The starting design was a nanobody modelled against a mostly helical surface of a bacterial 2-iminobutanoate/2-iminopropanoate deaminase. All structures and shifts in binding described here were computed, not measured.

Target sequence: MKVVHSDKAPKALGPYAQAIETNGMIFCSGQTGIDPATNTLVDGLEAQTRQVLSNLGVVLQEAGSSPSRVIKTTVFLADMQDFPVMNEIYGEFFGEHKPARTTVQVAGLPLDARVEIECIALAG

Starting nanobody: EVKLVESGGGLVQPGGSLRLSCAASGFEVEFYTVGWYRQTPGKQRDLVADIKFFGVINYGDSVKGRFTISRDNTKNTVYLQMNSLKPEDTAVYYCARIVLRGGEWVHYWGQGTQVTVSS

Backbone model:
């Protein structure tokens, strides 16, 4: 079992790792739209969604993986009406690759974030 | 309103250098894929370089090693440093924001800036 950590992604603010690699798979913690340079949540759904996926991309790269090797995502939305904007940016990130996906609306997210995404990927 | 304004084009001798700038307004360059394209008369616009919103940089084969794309988030500006210029680099250079809308890639183009490489 390997703990994955990148200084280019937001610091873990609690008892969790950015990701864990085991048995050829990488389990990435959910990311919100926190800017790793300022450690603050960016403003707006579109900016948050882009920041979420950028943060996941950094963690995947640190683990020797990539967006094309992601097999499952889970998308958490504060409001399901935000789905169309999230979905388009999600498509930009994955391109032609289509991970299995769950999308749900939740009662709340850390720091009143509007979106959080976690993923499972194949190791490099 | 999304707006992209290119500058820095001009006439330069072969082997010379130019730095193009793309000043953006109406969006933050940090959060979008922005790229440089070029077009010669009678041809399609070809990708020169882009920076994906998630940090990946791509270069066209003919410019790898000679051109460098970068961005300055505090100035909301994307740059193209062009070194070792050749006559075949002569073209109108366009900055673009690239997004996916309705399942289609959509480019928001600037006005373009002319680069001419000749003695």
């Amino acid at each position: 079992m390997k703990v994955v950590h990148s200084d280019k992604a937001p610091k873990a603010l609690g008892p969790y790792a950015q990701a864990i690699e085991t048995n050829g798979m990488i389990f990435c913690s959910g990311q919100t739209g926190i800017d790793p340079a300022t450690n603050t949540l960016v403003d707006g759904l579109e900016a948050q969604t882009r920041q979420v996926l950028s943060n996941l991309g950094v963690v995947l790269q640190e683990a020797g993986s990539s967006p094309s090797r992601v097999i499952k995502t889970t998308v958490f939305l504060a409001d399901m009406q935000d789905f169309p904007v999230m979905n388009e940016i999600y498509g930009e990130f994955f391109g032609e690759h289509k991970p299995a996906r769950t999308t749900v609306q939740v009662a709340g997210l850390p720091l009143d974030a509007r979106v959080e995404i976690e993923c499972i990927a194949l190791a490099g | 309103e999304v707006k992209l304004v290119e500058s820095g084009g001009g006439l330069v001798q072969p082997g010379g250098s130019l730095r193009l700038s793309c000043a953006a307004s109406g969006f933050e360059v940090e959060f979008y894929t922005v790229g440089w394209y070029r077009q010669t008369p009678g041809k399609q616009r070809d990708l020169v370089a882009d920076i994906k919103f998630f940090g990946v940089i791509n270069y066209g084969d003919s410019v790898k090693g000679r051109f460098t794309i970068s961005r300055d988030n505090t100035k909301n500006t994307v740059y193209l440093q062009m070194n070792s210029l050749k006559p075949e680099d002569t073209a109108v250079y366009y900055c673009a924001r690239i997004v996916l809308r309705g399942g289609e890639w959509v480019h928001y183009w600037g006005q373009g800036t002319q680069v001419t490489v000749s003695s």

Residues are numbered sequentially along each chain, not by an antibody scheme. In the binder's CDR1, F31 and Y32 flanked target R50, while E30 lay near target D35. In CDR2, F53 rested against target R50, L53, I89, E92 and F93, with F54 alongside. CDR3 met an acidic patch: L100 and W105 touched target E92, R101 formed salt bridges with target E46 and E88, and the G102 backbone hydrogen-bonded to E88. Each mutant was compared with its parent, the best design up to that point.

## F31V/W105Y

Binder F31 lay against target V42, A47 and R50, and binder W105 against target E92. Changing both gave a predicted loss, and the mutant could not be placed reliably. The smaller side chains may have covered less of the target, though their effects could not be separated.

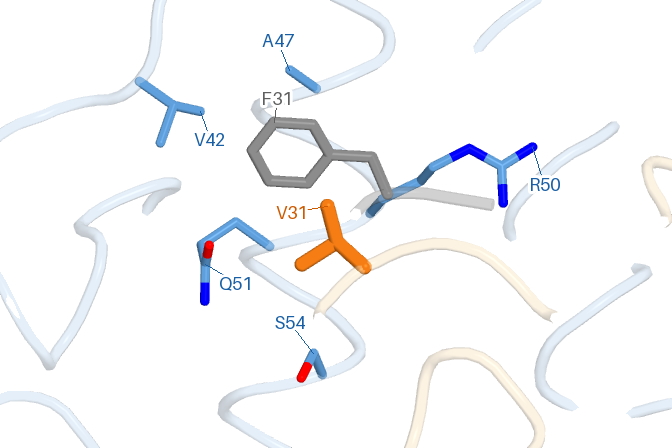
F31V near target V42, A47, R50, Q51 and S54, with the old side chain gray, the new one orange and target residues blue. Only one of the repeated predictions is pictured each time, with dashes for its possible hydrogen bonds; only those that persist from model to model count as bonds in the text.

## L100H

Binder L100 touched target G91 and E92, and its backbone hydrogen-bonded to E92. With histidine, predicted affinity fell sharply. No dependable pose emerged, but a flat, polar ring may fit this helix surface less well than leucine.

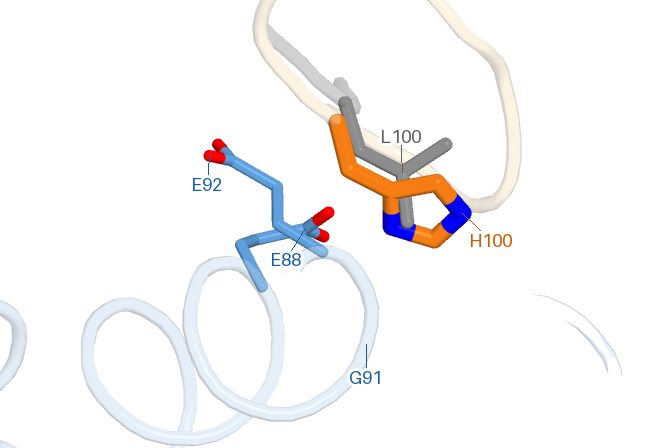
L100H beside target E88, G91 and E92.

## F31Y/F54I

This mutant added a hydroxyl to binder F31, next to target V42, A47 and R50, and replaced the binder F54 ring that touched target S54 and F93. The result was a large predicted loss. The binding geometry was uncertain, and neither change could be singled out from this pair.

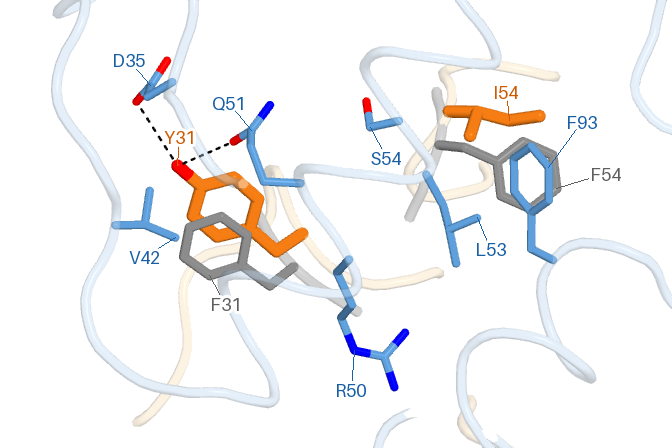
F31Y/F54I with target D35, V42, R50, Q51, L53, S54 and F93.

## Y32K

Binder Y32 leaned on target E46 and R50 and hydrogen-bonded to E46. Lysine was predicted to impair binding severely, and left no trustworthy pose. Although lysine could in principle pair with E46, it lacks the phenol ring and might be repelled by R50.

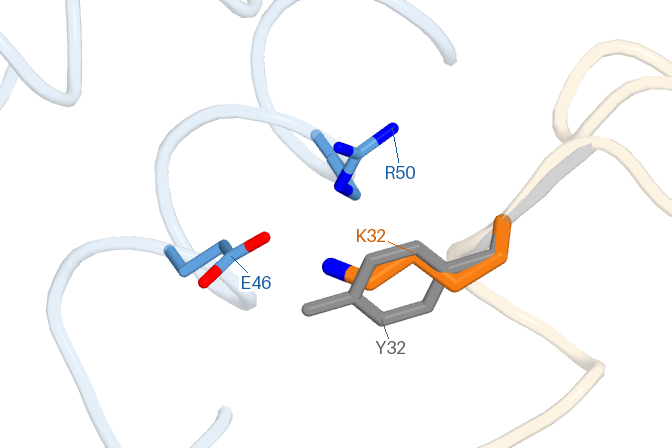
Y32K overlaid on the parent's pose, near target E46 and R50.

## I57T

Binder I57, in CDR2, had no consistent contact with the target. Threonine left predicted affinity essentially unchanged and was not kept. It also stayed off the interface, which probably explains the tolerance, although binder F54 shifted from target S54 to P67.

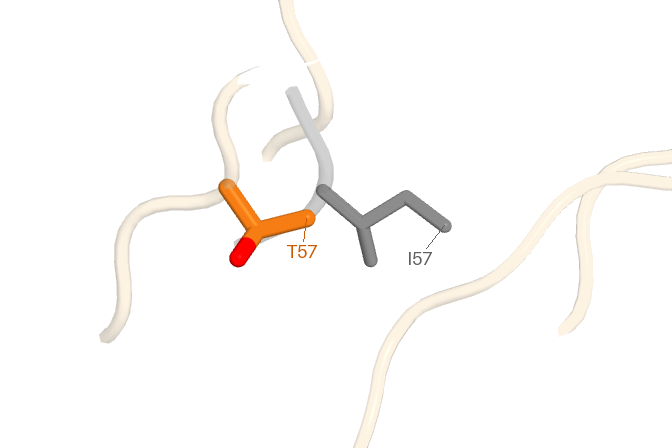
I57T, with no target residue near enough to draw.

## W105K

Lysine replaced binder W105, whose ring rested on target E92. A large predicted loss followed, and the mutant's placement was unresolved. The broad indole surface seemed more useful here than a charge complementary to the glutamate.

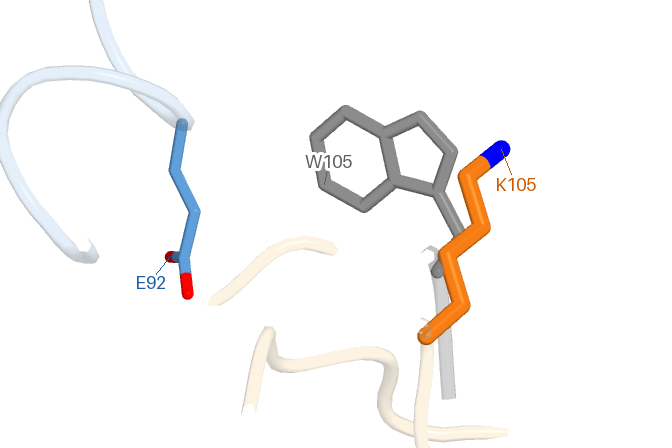
W105K next to target E92.

## F31L

Binder F31 contacted target V42, A47 and R50, with a backbone hydrogen bond to R50. Leucine was predicted to improve binding, and this mutant became the parent. L31 kept A47, R50 and the hydrogen bond while exchanging V42 for target Q51, and binder F54 lost contact with target S54. A compact, branched hydrophobe may fit this helix better than a rigid ring.

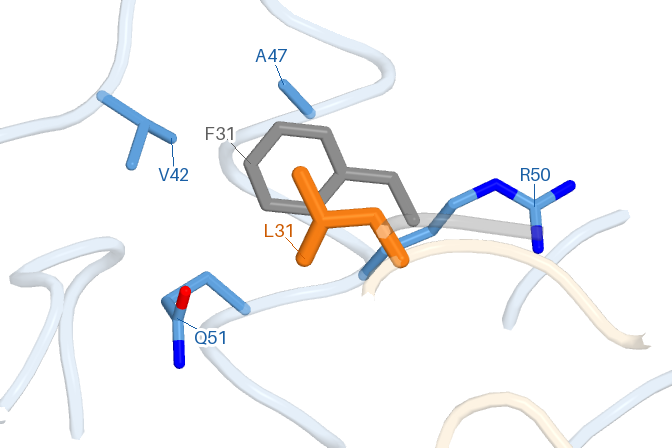
F31L among target V42, A47, R50 and Q51.

## F54W/N58D

In the parent's CDR2, F54 touched target P67 and F93, whereas N58 had no steady partner. Predicted affinity rose, and both changes were carried forward. W54 lay against target E92 and F93, binder F53 gave up E92, and D58 made no lasting contact. The larger ring is a plausible cause, but an effect of the added charge could not be excluded.

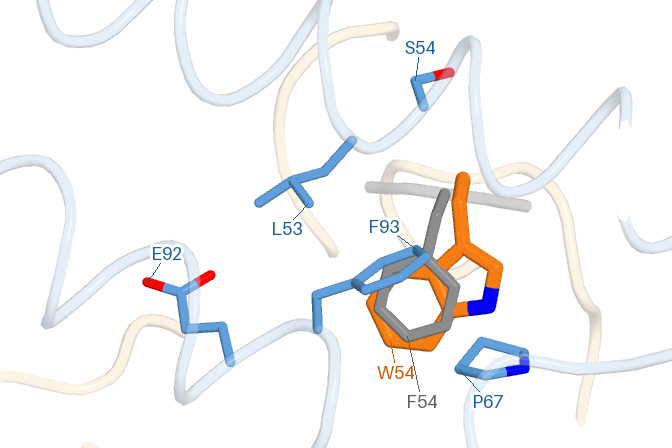
F54W with target L53, S54, P67, E92 and F93.

## Y32Q

Glutamine replaced binder Y32, which hydrogen-bonded to target E46 and touched R50. Predicted affinity fell steeply. Q32 still touched R50 but lost the hydrogen bond, probably for lack of reach. Elsewhere, binder F53 and W54 picked up target E92 and S54, respectively, while binder R97 came near target R50, a potentially repulsive pairing.

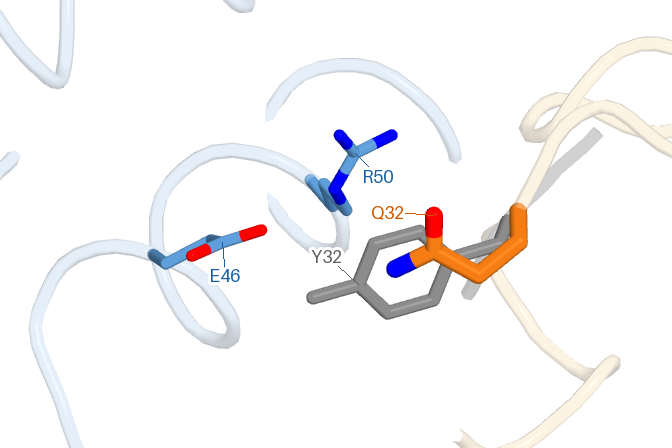
Y32Q beside target E46 and R50.

## E30R

Binder E30 sat close to target D35, placing two negative charges together. Arginine produced a large predicted gain, making this mutant the new parent. R30 formed a salt bridge with D35 and a hydrogen bond to target Q51. The benefit most likely came from turning repulsion into attraction while adding a second polar contact.

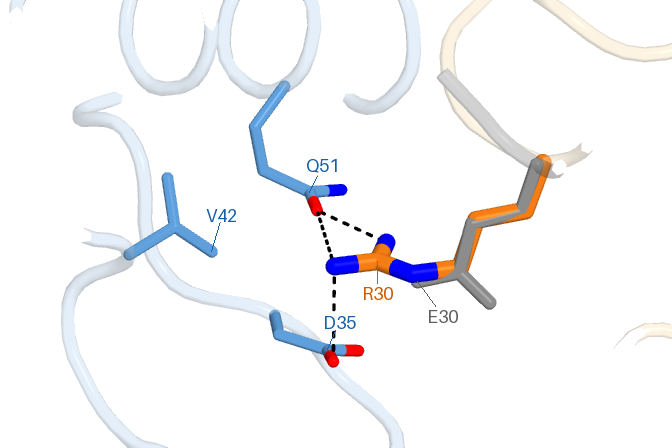
E30R near target D35, V42 and Q51.

## F53Y

Binder F53 nestled among target R50, L53, I89 and F93. Adding a hydroxyl was predicted to impair binding. Y53 retained R50 and L53 and gained contact and a backbone hydrogen bond with target S54, but left I89 and F93. Binder W54 also lost target E92. The hydroxyl probably suited this hydrophobic patch poorly and displaced the ring.

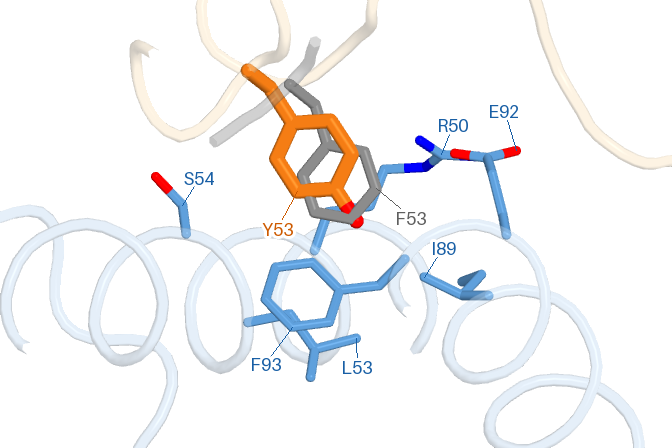
F53Y among target R50, L53, S54, I89, E92 and F93.

## L31E

Glutamate replaced binder L31, which sat against target A47, R50 and Q51. The predicted loss was large, with no reliable pose. Any attraction to R50 apparently failed to repay the cost of putting a charge where leucine had packed.

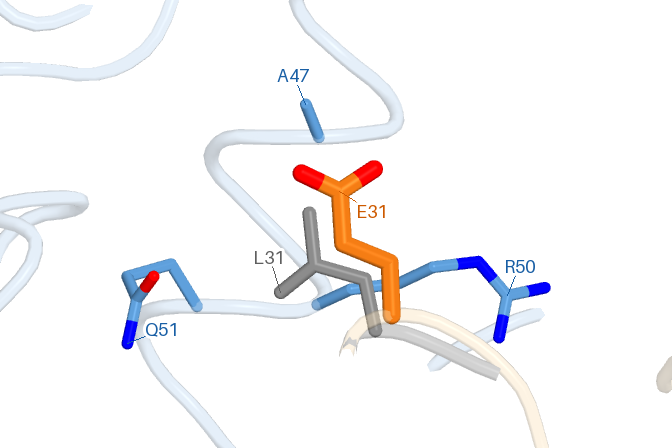
L31E overlaid on the parent's pose, near target A47, R50 and Q51.

## L31D

The shorter aspartate was next placed at binder L31, facing target A47, R50 and Q51. Predicted affinity again fell sharply, and the complex was poorly defined. Aspartate offers little nonpolar surface and is costly to strip of water, which may explain the result.

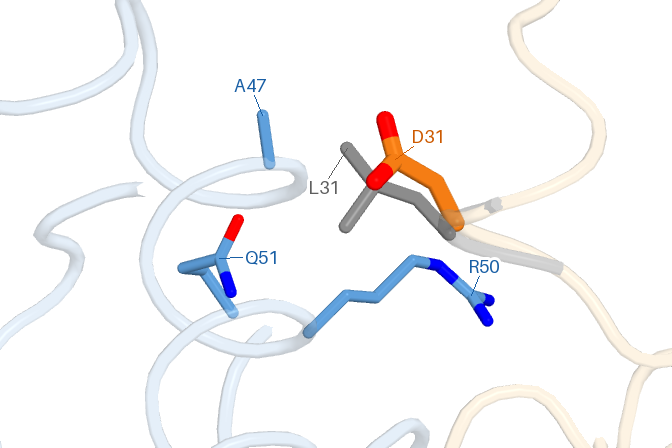
L31D overlaid on the parent's pose, near target A47, R50 and Q51.

## G102Y

Binder G102 met target E88 through a backbone hydrogen bond. Tyrosine made no appreciable difference to predicted binding, so the parent was retained. The bond persisted, and binder R101 regained a salt bridge with E88. The ring found no target partner, suggesting that this position contributes mainly through its backbone.

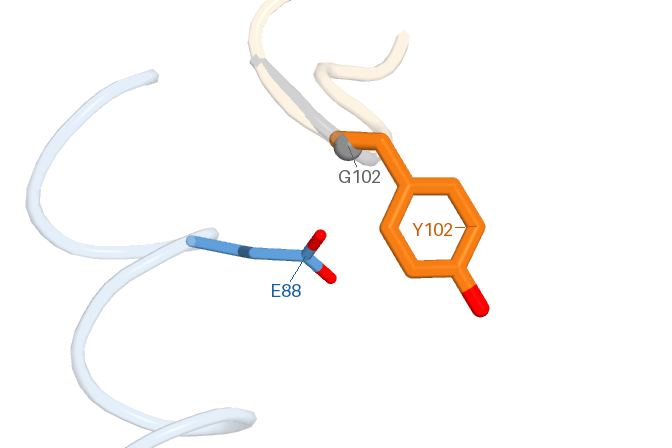
G102Y next to target E88.

## L31T/F53Y

Binder L31 touched target A47, R50 and Q51, and binder F53 touched target R50, L53, I89 and F93. Together, the changes were predicted to impair binding greatly, and no pose could be trusted. Because F53Y alone had cost less, the small, polar threonine probably added to the loss.

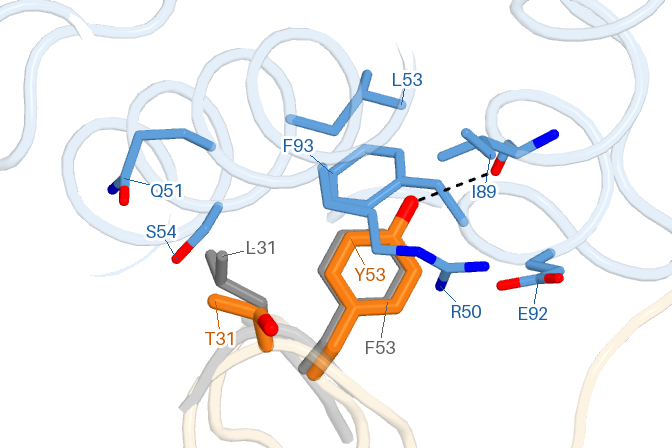
L31T/F53Y with target R50, Q51, L53, S54, I89, E92 and F93.

## L31Y

Tyrosine returned a ring to the site where binder L31 met target A47, R50 and Q51. This brought a large predicted loss. Y31 only grazed target D35, V42, R50 and Q51, and binder R30 lost its hydrogen bond to Q51. The longer, polar-tipped side chain seemed to fit poorly and disturb its neighbor.

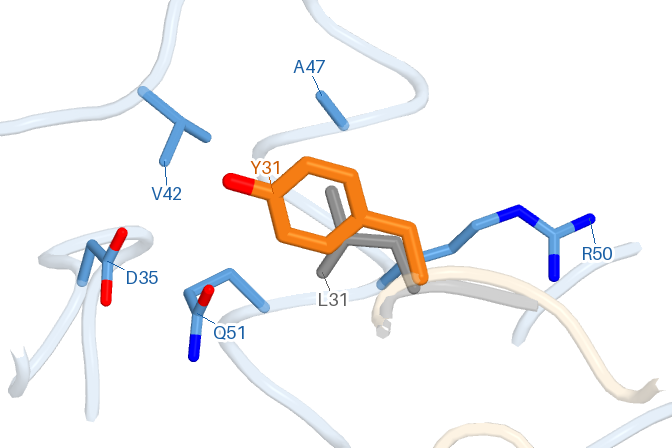
L31Y among target D35, V42, A47, R50 and Q51.

## Y32W

Binder Y32, hydrogen-bonded to target E46 and resting on R50, was enlarged to tryptophan. Predicted affinity fell. W32 touched both residues without the hydrogen bond, although binder R101 gained a salt bridge with target E88. Aromatic packing may explain why the loss was milder than with lysine or glutamine.

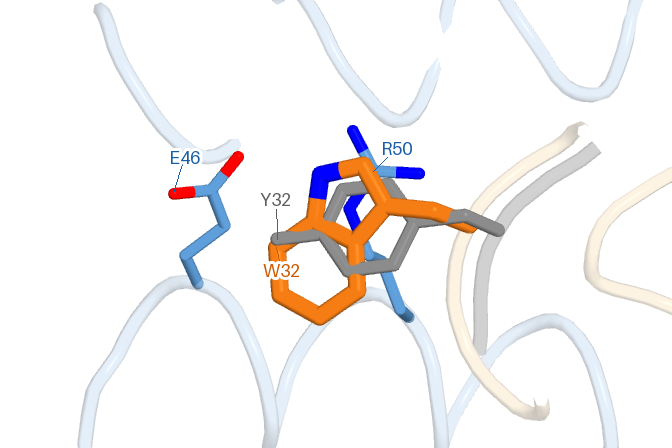
Y32W beside target E46 and R50.

## The resulting design

The best design overall was E30R/F31L/F54W/N58D, with a confidently modelled interface and a large predicted gain over the start.

Final nanobody: EVKLVESGGGLVQPGGSLRLSCAASGFEVRLYTVGWYRQTPGKQRDLVADIKFWGVIDYGDSVKGRFTISRDNTKNTVYLQMNSLKPEDTAVYYCARIVLRGGEWVHYWGQGTQVTVSS

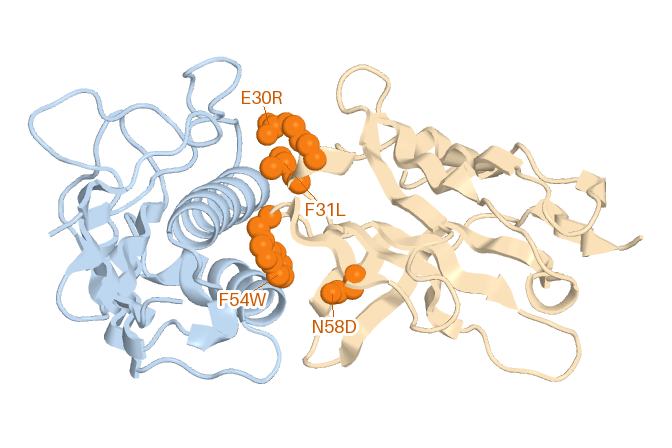
The final complex, with the target pale blue, the binder pale orange and the changed side chains as orange spheres.

The predictions favored a binder that surrounds target R50 and covers the neighboring hydrophobic patch. In CDR1, that meant arginine at 30 to pair with target D35, leucine at 31 against target A47, R50 and Q51, and tyrosine at 32 to hydrogen-bond with target E46. In CDR2, it meant phenylalanine at 53 on target L53, I89 and F93, with an aromatic at 54, where tryptophan was tested only alongside N58D. In CDR3, L100 and W105 were favored against target E92, while R101, never varied, ended with salt bridges to target E46 and E92.

Binder positions 57 and 102 each tolerated the one change tried. The predictions argued against a negative charge at 30, acids or tyrosine at 31, giving up the phenol at 32, a hydroxyl at 53, and histidine at 100. They also disfavored trading a packed side chain at 31, 32 or 105 for a charge, even with an opposite charge nearby on the target.